The target is Cmr5, a small bacterial protein of the type III-B CRISPR system. The site is a mostly helical surface with aromatic side chains among polar and charged ones, and the binder is a nanobody. Every structure here is a model, and every verdict on binding is a prediction drawn from a modelled interface, with nothing measured.

Target sequence: MTREQRRAKSTFERVSQHQGKEKTWRDQYGGMAHKIPVLVRQAGLAQTLAFVESRGKDPHRMLLADLAKTVELSKDALLKQSREAPLGEYLRLTREVLAVAQWYKRFAQSVLDVEAGAEE

Starting nanobody: QVQLQESGGGLVQAGGSLRLSCAASGRTDGIFNMGWFRQAPGKEREFVAAISFISGSTNYADSVKGRFTISRDNAKNTVYLQMNSLKPEDTAVYYCAANVLDSSLNFRSYWGQGTQVTVSS

In silico complex, binder last:
Amino acid sequence: MTREQRRAKSTFERVSQHQGKEKTWRDQYGGMAHKIPVLVRQAGLAQTLAFVESRGKDPHRMLLADLAKTVELSKDALLKQSREAPLGEYLRLTREVLAVAQWYKRFAQSVLDVEAGAEE
Amino acid sequence: QVQLQESGGGLVQAGGSLRLSCAASGRTDGIFNMGWFRQAPGKEREFVAAISFISGSTNYADSVKGRFTISRDNAKNTVYLQMNSLKPEDTAVYYCAANVLDSSLNFRSYWGQGTQVTVSS
Repeated sequence: MTREQRRAKSTFERVSQHQGKEKTWRDQYGGMAHKIPVLVRQAGLAQTLAFVESRGKDPHRMLLADLAKTVELSKDALLKQSREAPLGEYLRLTREVLAVAQWYKRFAQSVLDVEAGAEE
Repeated sequence: QVQLQESGGGLVQAGGSLRLSCAASGRTDGIFNMGWFRQAPGKEREFVAAISFISGSTNYADSVKGRFTISRDNAKNTVYLQMNSLKPEDTAVYYCAANVLDSSLNFRSYWGQGTQVTVSS
């Protein structure tokens, strides 16, 4: 199984745990999932993660926790490394998070039925 | 590439039970999740339950937790939905779904034709 297949299946597993949530909850989770890839490209990893954490709503905290688990870190470790890692590690972590975040975006649409632009 | 056949629907009185089955055939080796959705007349289709073929984890809509159980036959590509303590609000067409991720990373969902469940008061 390729690395990308593992990312897709792991991400699907975590996103699918939320299929039974109410539409408002799913919209907040999925709406943010749609935004993370573009925010990382435009503002960088550290600022994107700080933004998501600062929103404070339960679905956003869950998304951040799910994302961290998919890259094999705790939420706190992901946030800490995004602020403190040496440049090489920071760039590697950014690429890893972006690759995983693309799957969260795809599954927000296909699994949670959340369109881009949903009220997060 | 994947065909899904539901069975087990019917008419039942409130408080009763039904067991739905969904058999998958065709190119089934890529299935990593199967589940159930339902649609009542005039309503949008809603999620009911799903089971992961990766981990065995289950997930349920809040409206059915504690009453419905999804399970998988390890020897077959078949999933079951045990529906207990049925209510008139559970009346709907129940659709089986299967999710496949192929070797080219194309995500596909396949759907059955549905089976009617009617719960009378």

Residues are numbered sequentially along each chain, without an antibody numbering scheme. Each trial alters the baseline, the best design so far, mostly in its binding loops, CDR1 to CDR3. Substitutions always refer to the binder.

## Trial 1: CDR3

Do Asn99Met, Ser103Trp and Phe107Leu make a better binder? Yes, a far better one is predicted, and it becomes the baseline. Met99 keeps asparagine's contact with target Phe12 and also reaches Val111, plausibly suiting this nonpolar patch better. Leu107 retains target Phe12, Phe107 and Ser110, while binder position 103 still only grazes target Gln5. Binder Asn33 gains a hydrogen bond to target Gln19, and binder Asn59 trades a bond to the target's Gln17 backbone for one to Gly20. No substitution can take sole credit.

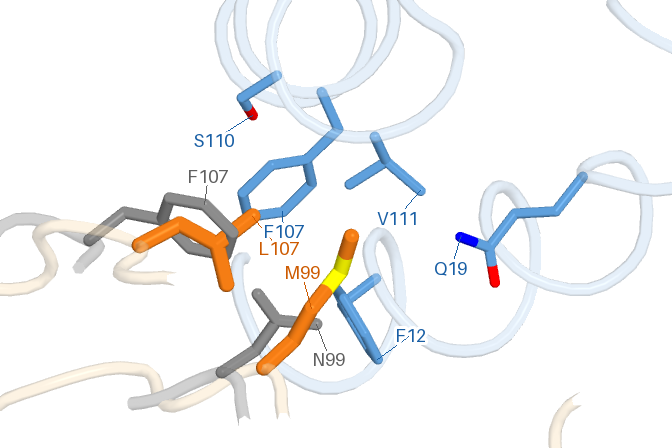
Phe107Leu and Asn99Met, with old side chains gray and new ones orange, beside target Phe12, Phe107, Ser110 and Val111 in blue. In every panel, a dashed line is a polar contact in that particular model; the text follows the consensus of the predictions, so the two can differ.

## Trial 2: CDR2 and CDR3

Does the variant with Thr58His, Asn59Tyr and Trp103Thr retain less affinity than the baseline? Yes, much less by prediction. Tyr59 hydrogen-bonds to target Glu13 but gives up asparagine's bonds to the target backbone at Ser16 and Gly20, which may be the costly exchange. Binder positions 58 and 103 hardly engage the target before or after. Binder Asn33 also loses its bond, and Leu107 leaves target Phe12.

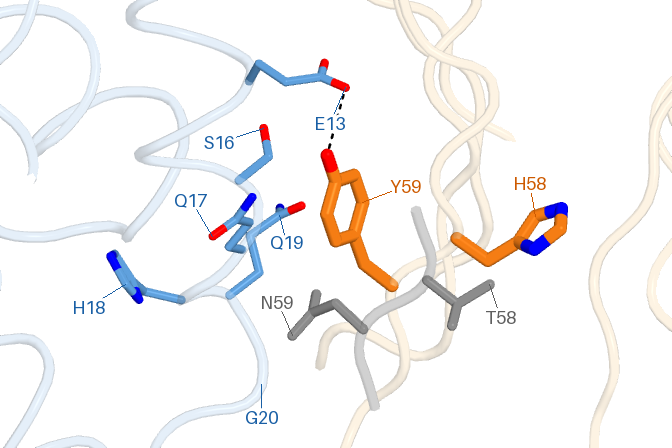
Asn59Tyr and Thr58His near target Glu13, Ser16, Gln17 and Gly20.

## Trial 3: CDR1 and CDR3

True or false: the variant with Phe32Leu, Asn33Leu and Leu107Ile would outperform the baseline. False, they roughly tie in predicted binding, so the baseline stays. Leu32 still lies against target Lys9 and Phe12, and Ile107 keeps leucine's partners, suggesting some freedom in hydrophobic shape. Leu33 touches target Phe12 but cannot hydrogen-bond to Gln19, so that bond seems dispensable here.

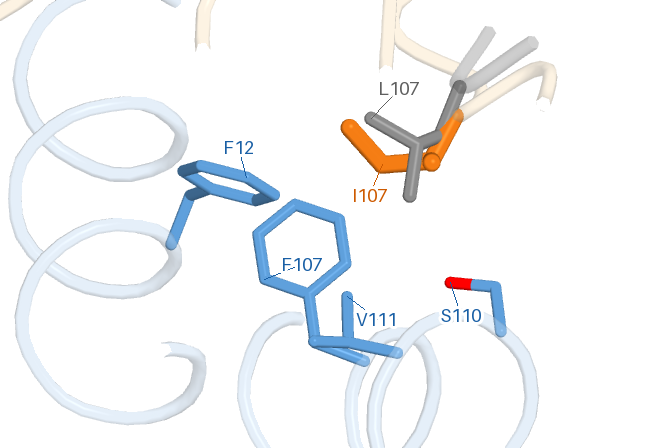
Leu107Ile beside target Phe12, Phe107 and Ser110.

## Trial 4: CDR2 and CDR3

Which way does affinity move with Ser57Gln and Leu105Val? Sharply downward, in the prediction. Gln57 turns a faint contact with target Gln17 into a hydrogen bond, and Val105 keeps target Glu4, Gln5 and Trp103, so local contacts do not explain the drop. Losses elsewhere may matter: binder Asn33, Asn59 and Met99 let go of target Gln19, Gly20 and Val111, respectively.

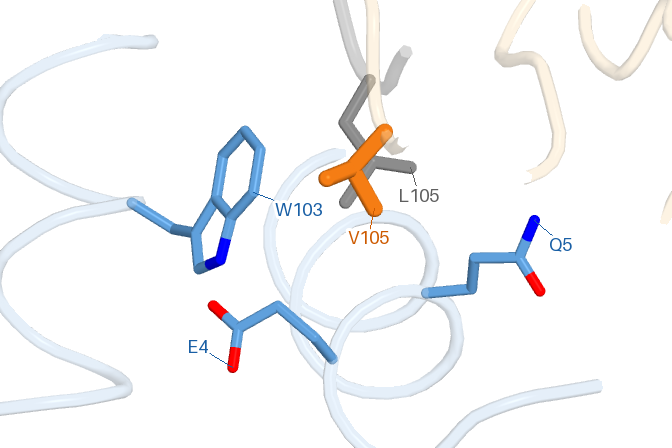
Leu105Val beside target Glu4, Gln5 and Trp103.

## Trial 5: CDR2

Do Ser57Ala and Asn59Gln improve the binder? No, it is predicted to be far worse. Position 57 has little contact to lose. Gln59 still rests against target Gln17, but the bonds to the Ser16 and Gly20 backbone disappear, perhaps because the longer side chain misplaces its amide. Binder Leu107 also loses target Phe12.

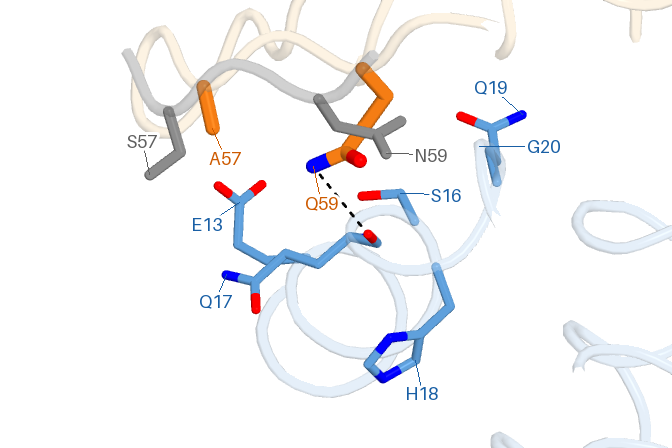
Asn59Gln and Ser57Ala near target Glu13, Ser16, Gln17 and Gly20.

## Trial 6: CDR3

Does the variant with Met99Tyr and Asn106Arg hold less affinity? No, it is predicted to hold more and becomes the baseline. Tyr99 keeps target Phe12 while dropping Val111, and position 106 has no stable target contact either way. Pairing aromatic rings could be favorable, but the contacts do not establish the cause.

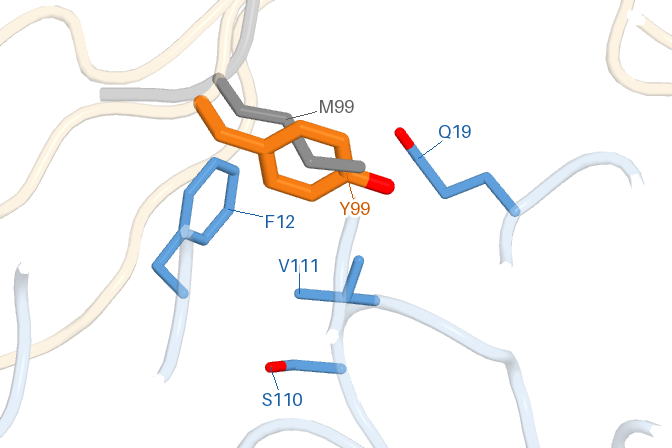
Met99Tyr near target Phe12, Ser110 and Val111.

## Trial 7: CDR2 and CDR3

True or false: Ile54Trp with Leu101Ile would beat the baseline. False, the variant is expected to fall far short. Trp54 adds target Ser10 to isoleucine's Lys9 and Glu13, and Ile101 adds target Lys9 to Ala8, yet binder Asn33 loses its bond to target Gln19. The bulky indole may fit poorly despite touching more of the helix.

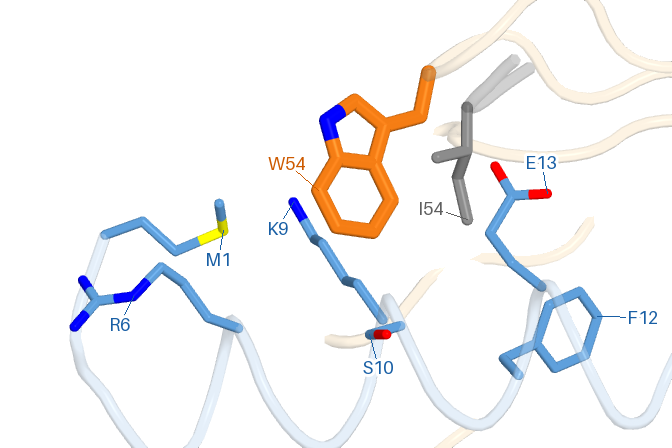
Ile54Trp near target Lys9, Ser10 and Glu13.

## Trial 8: CDR1 and CDR2

Where does affinity go with Asn33Tyr and Ile54Leu? Downward, by prediction, and the binder shifts on the target. Tyr33 keeps target Phe12 but hydrogen-bonds to the Glu13 backbone instead of Gln19, while Leu54 swaps target Glu13 for Met1. Binder Ser55 loses its bond to target Glu13, and framework Phe47 leaves target Gln19 and Gly20 for Gln17. A new salt bridge from binder Glu44 to target Arg26 apparently cannot compensate.

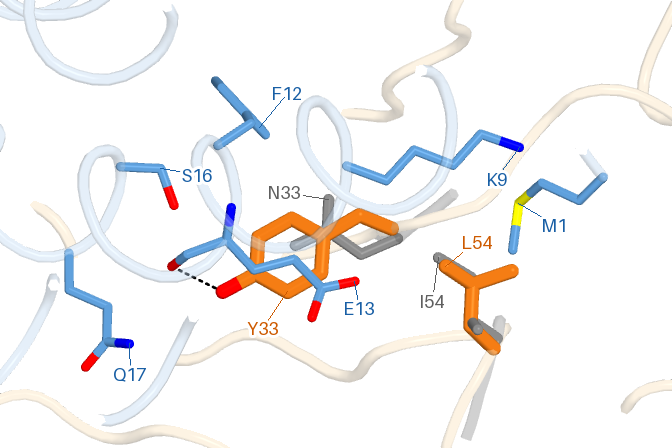
Asn33Tyr and Ile54Leu near target Met1, Lys9, Phe12 and Glu13, with the old binder laid onto the new pose.

## Trial 9: CDR1 and CDR2

Do Phe32Trp, Ser57Gly and Asn59Asp make a stronger binder? No, a much weaker one is predicted. Trp32 keeps target Lys9 and Phe12, and Gly57 gives up only faint contacts. Asp59 bonds to the target backbone at Gln19 and Gly20 instead of Ser16; lacking asparagine's hydrogen-bond donor, it may suit this spot less well. Binder Asn33 again loses its bond.

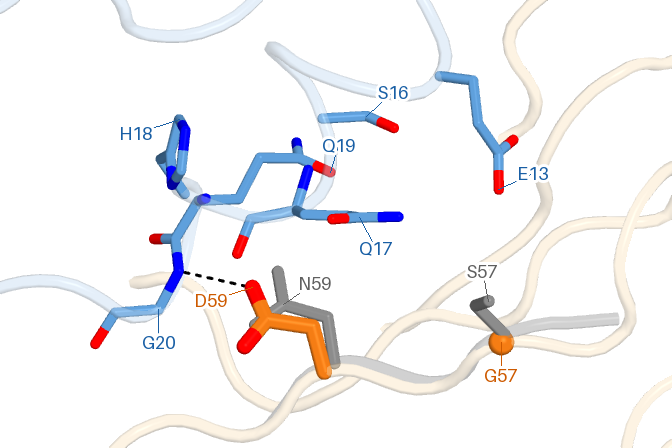
Asn59Asp and Ser57Gly near target Ser16, Gln17, Gln19 and Gly20.

## Trial 10: CDR1 and CDR3

Does the variant with Phe32Gln and Leu105Ser retain less affinity? No, about the same is predicted, and the baseline stands. Gln32 keeps target Phe12 but loses Lys9, Ser105 keeps target Trp103 but loses Gln5, and binder Ile54 loses its packing. In possible compensation, binder Leu101 reaches target Lys9, and the backbone of binder Trp103 bonds to target Gln5. Neither substituted position appears strictly to need a hydrophobe.

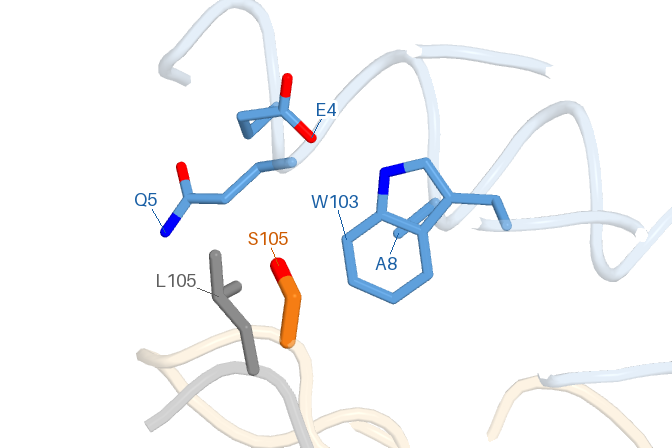
Leu105Ser near target Glu4, Gln5 and Trp103.

## Trial 11: CDR2 and CDR3

True or false: Ser55Phe with Tyr99Arg would outperform the baseline. False, the variant is predicted to do far worse. Phe55 touches target Glu13 but lacks the hydroxyl that bonded to it, and Arg99 brings a charge to the nonpolar ring of target Phe12. Either could hurt. Binder Asn33 and Ile54 also lose target Gln19 and Glu13, respectively.

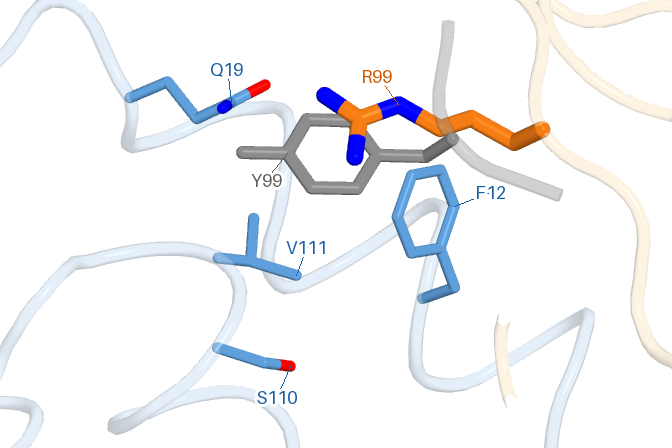
Tyr99Arg near target Phe12, Ser110 and Val111.

## Trial 12: CDR2

Which direction does affinity take with Ile54Lys, Ser55Tyr and Asn59Arg? The prediction is steeply downward. Lys54 abandons target Lys9 and Glu13, perhaps repelled by the former, and merely brushes Met1. Tyr55 touches target Glu13 without serine's hydrogen bond. Arg59 adds bonds to target Ser16 and Gln19, but the combination still fails, with binder Phe32 losing target Lys9 and binder Asn33 losing its bond.

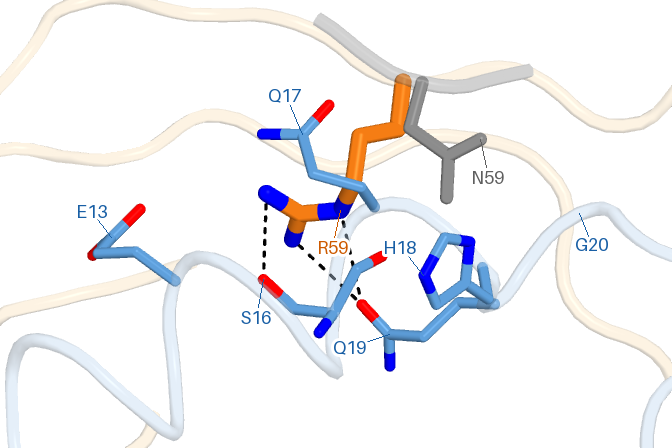
Asn59Arg near target Ser16, Gln17 and Gln19.

## Trial 13: CDR2 and CDR3

Do Ile54Val, Ser55Asn and Leu105Ile yield a better binder? No, a far worse one is expected. Val54 loses target Lys9, and both it and Asn55 only skim Glu13, so polarity alone does not seem to replace serine's bond. Ile105 keeps target Gln5 and Trp103 and adds Glu4, which makes the loosened CDR2 the likelier cause. Binder Asn33's bond goes too.

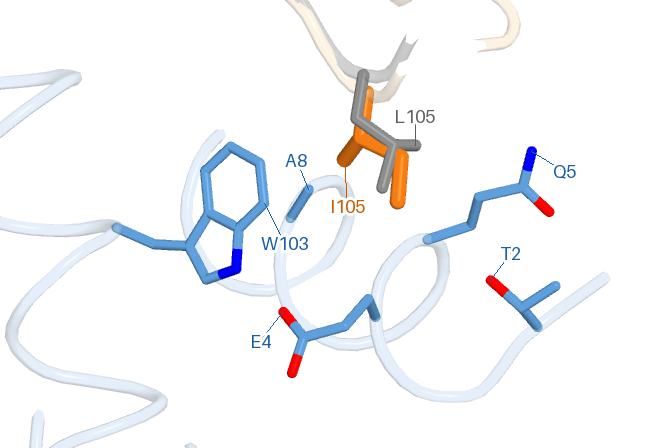
Leu105Ile beside target Glu4, Gln5 and Trp103.

## Trial 14: CDR1 and CDR3

Does the variant with Phe32Leu and Ser109Leu keep less affinity? No, it has more by prediction and becomes the baseline. Leu32 preserves contact with target Lys9 and Phe12, while position 109 has no lasting target contact before or after. The benefit may be indirect: binder Tyr99 gains a hydrogen bond to the target's Ser110 backbone, and binder Leu101 settles against target Lys9.

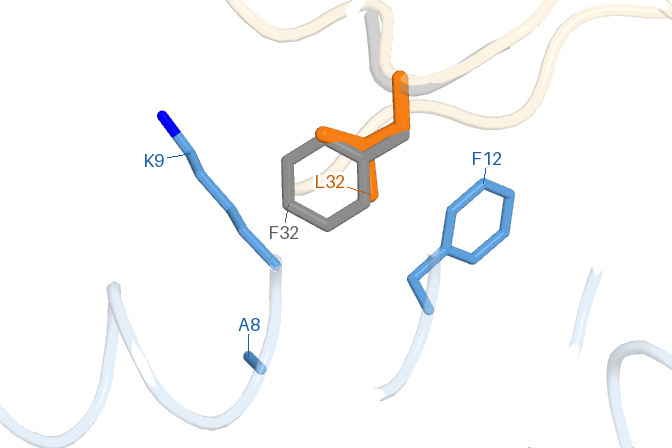
Phe32Leu beside target Ala8, Lys9 and Phe12.

## Trial 15: CDR2 and CDR3

True or false: Ile54Leu with Arg108Tyr would surpass the baseline. False, the prediction is about a tie, so neither is kept. Leu54 matches isoleucine's size and its contacts with target Lys9 and Glu13, and position 108 stays clear of the target. This tolerance hints that Asn33Tyr drove the shift in trial 8.

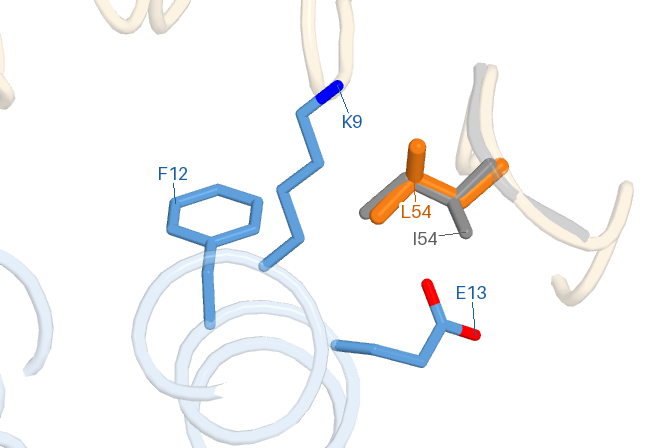
Ile54Leu beside target Lys9, Phe12 and Glu13.

## Trial 16: CDR1 and CDR2

Which way does affinity move with Leu32Val and Ile54Phe? Downward, as modelled. The shorter Val32 keeps target Phe12 but loses Lys9, and Phe54 keeps target Lys9 but loses Glu13. Binder Asn33 and Tyr99 both lose their hydrogen bonds, suggesting a poorer fit beyond the substituted positions.

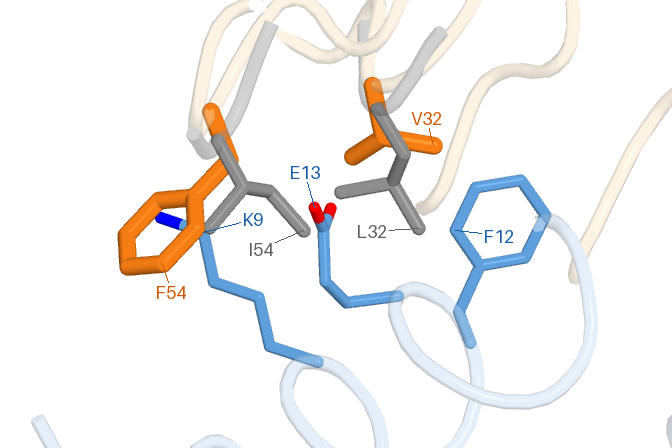
Ile54Phe and Leu32Val near target Lys9, Phe12 and Glu13.

## What the target wants

The best design comes from trial 14 and carries Phe32Leu, Asn99Tyr, Ser103Trp, Asn106Arg, Phe107Leu and Ser109Leu. It is predicted to bind far better than the start, with a confidently modelled interface.

Final nanobody: QVQLQESGGGLVQAGGSLRLSCAASGRTDGILNMGWFRQAPGKEREFVAAISFISGSTNYADSVKGRFTISRDNAKNTVYLQMNSLKPEDTAVYYCAAYVLDWSLRLRLYWGQGTQVTVSS

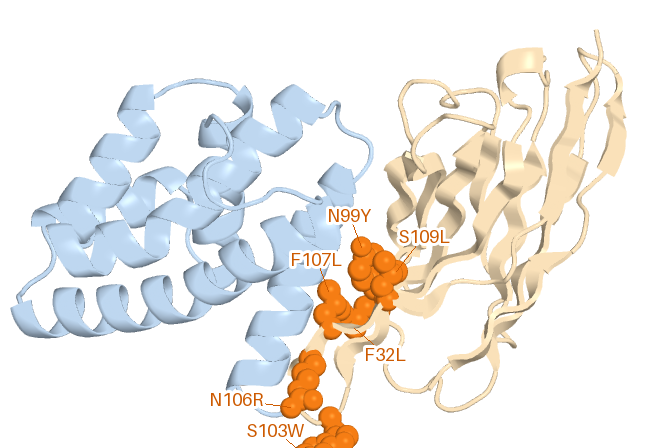
The whole final complex, with the target pale blue, the binder pale orange and side chains that differ from the start as orange spheres.

The predictions favor surrounding target Phe12 with binder positions 32, 33, 99 and 107: leucine at 32, asparagine at 33 reaching target Gln19, tyrosine at 99, and leucine or isoleucine at 107. Binder Leu105 covers target Trp103, though serine is tolerated in one combination, and framework Phe47 rests against target Gln19 and Gly20.

In CDR2, they favor isoleucine or leucine at 54 against target Lys9 and Glu13, serines at 52 and 55 hydrogen-bonding to Glu13, and asparagine at 59 bonding to the target's Ser16 backbone. Every variant replacing Ser55 or Asn59 is predicted to bind far worse, though each carries other substitutions. With the same caveat, the predictions argue against aromatic, charged or shorter residues at 54, tyrosine at 33 and arginine at 99. Added contacts do not reliably help when existing ones are disturbed.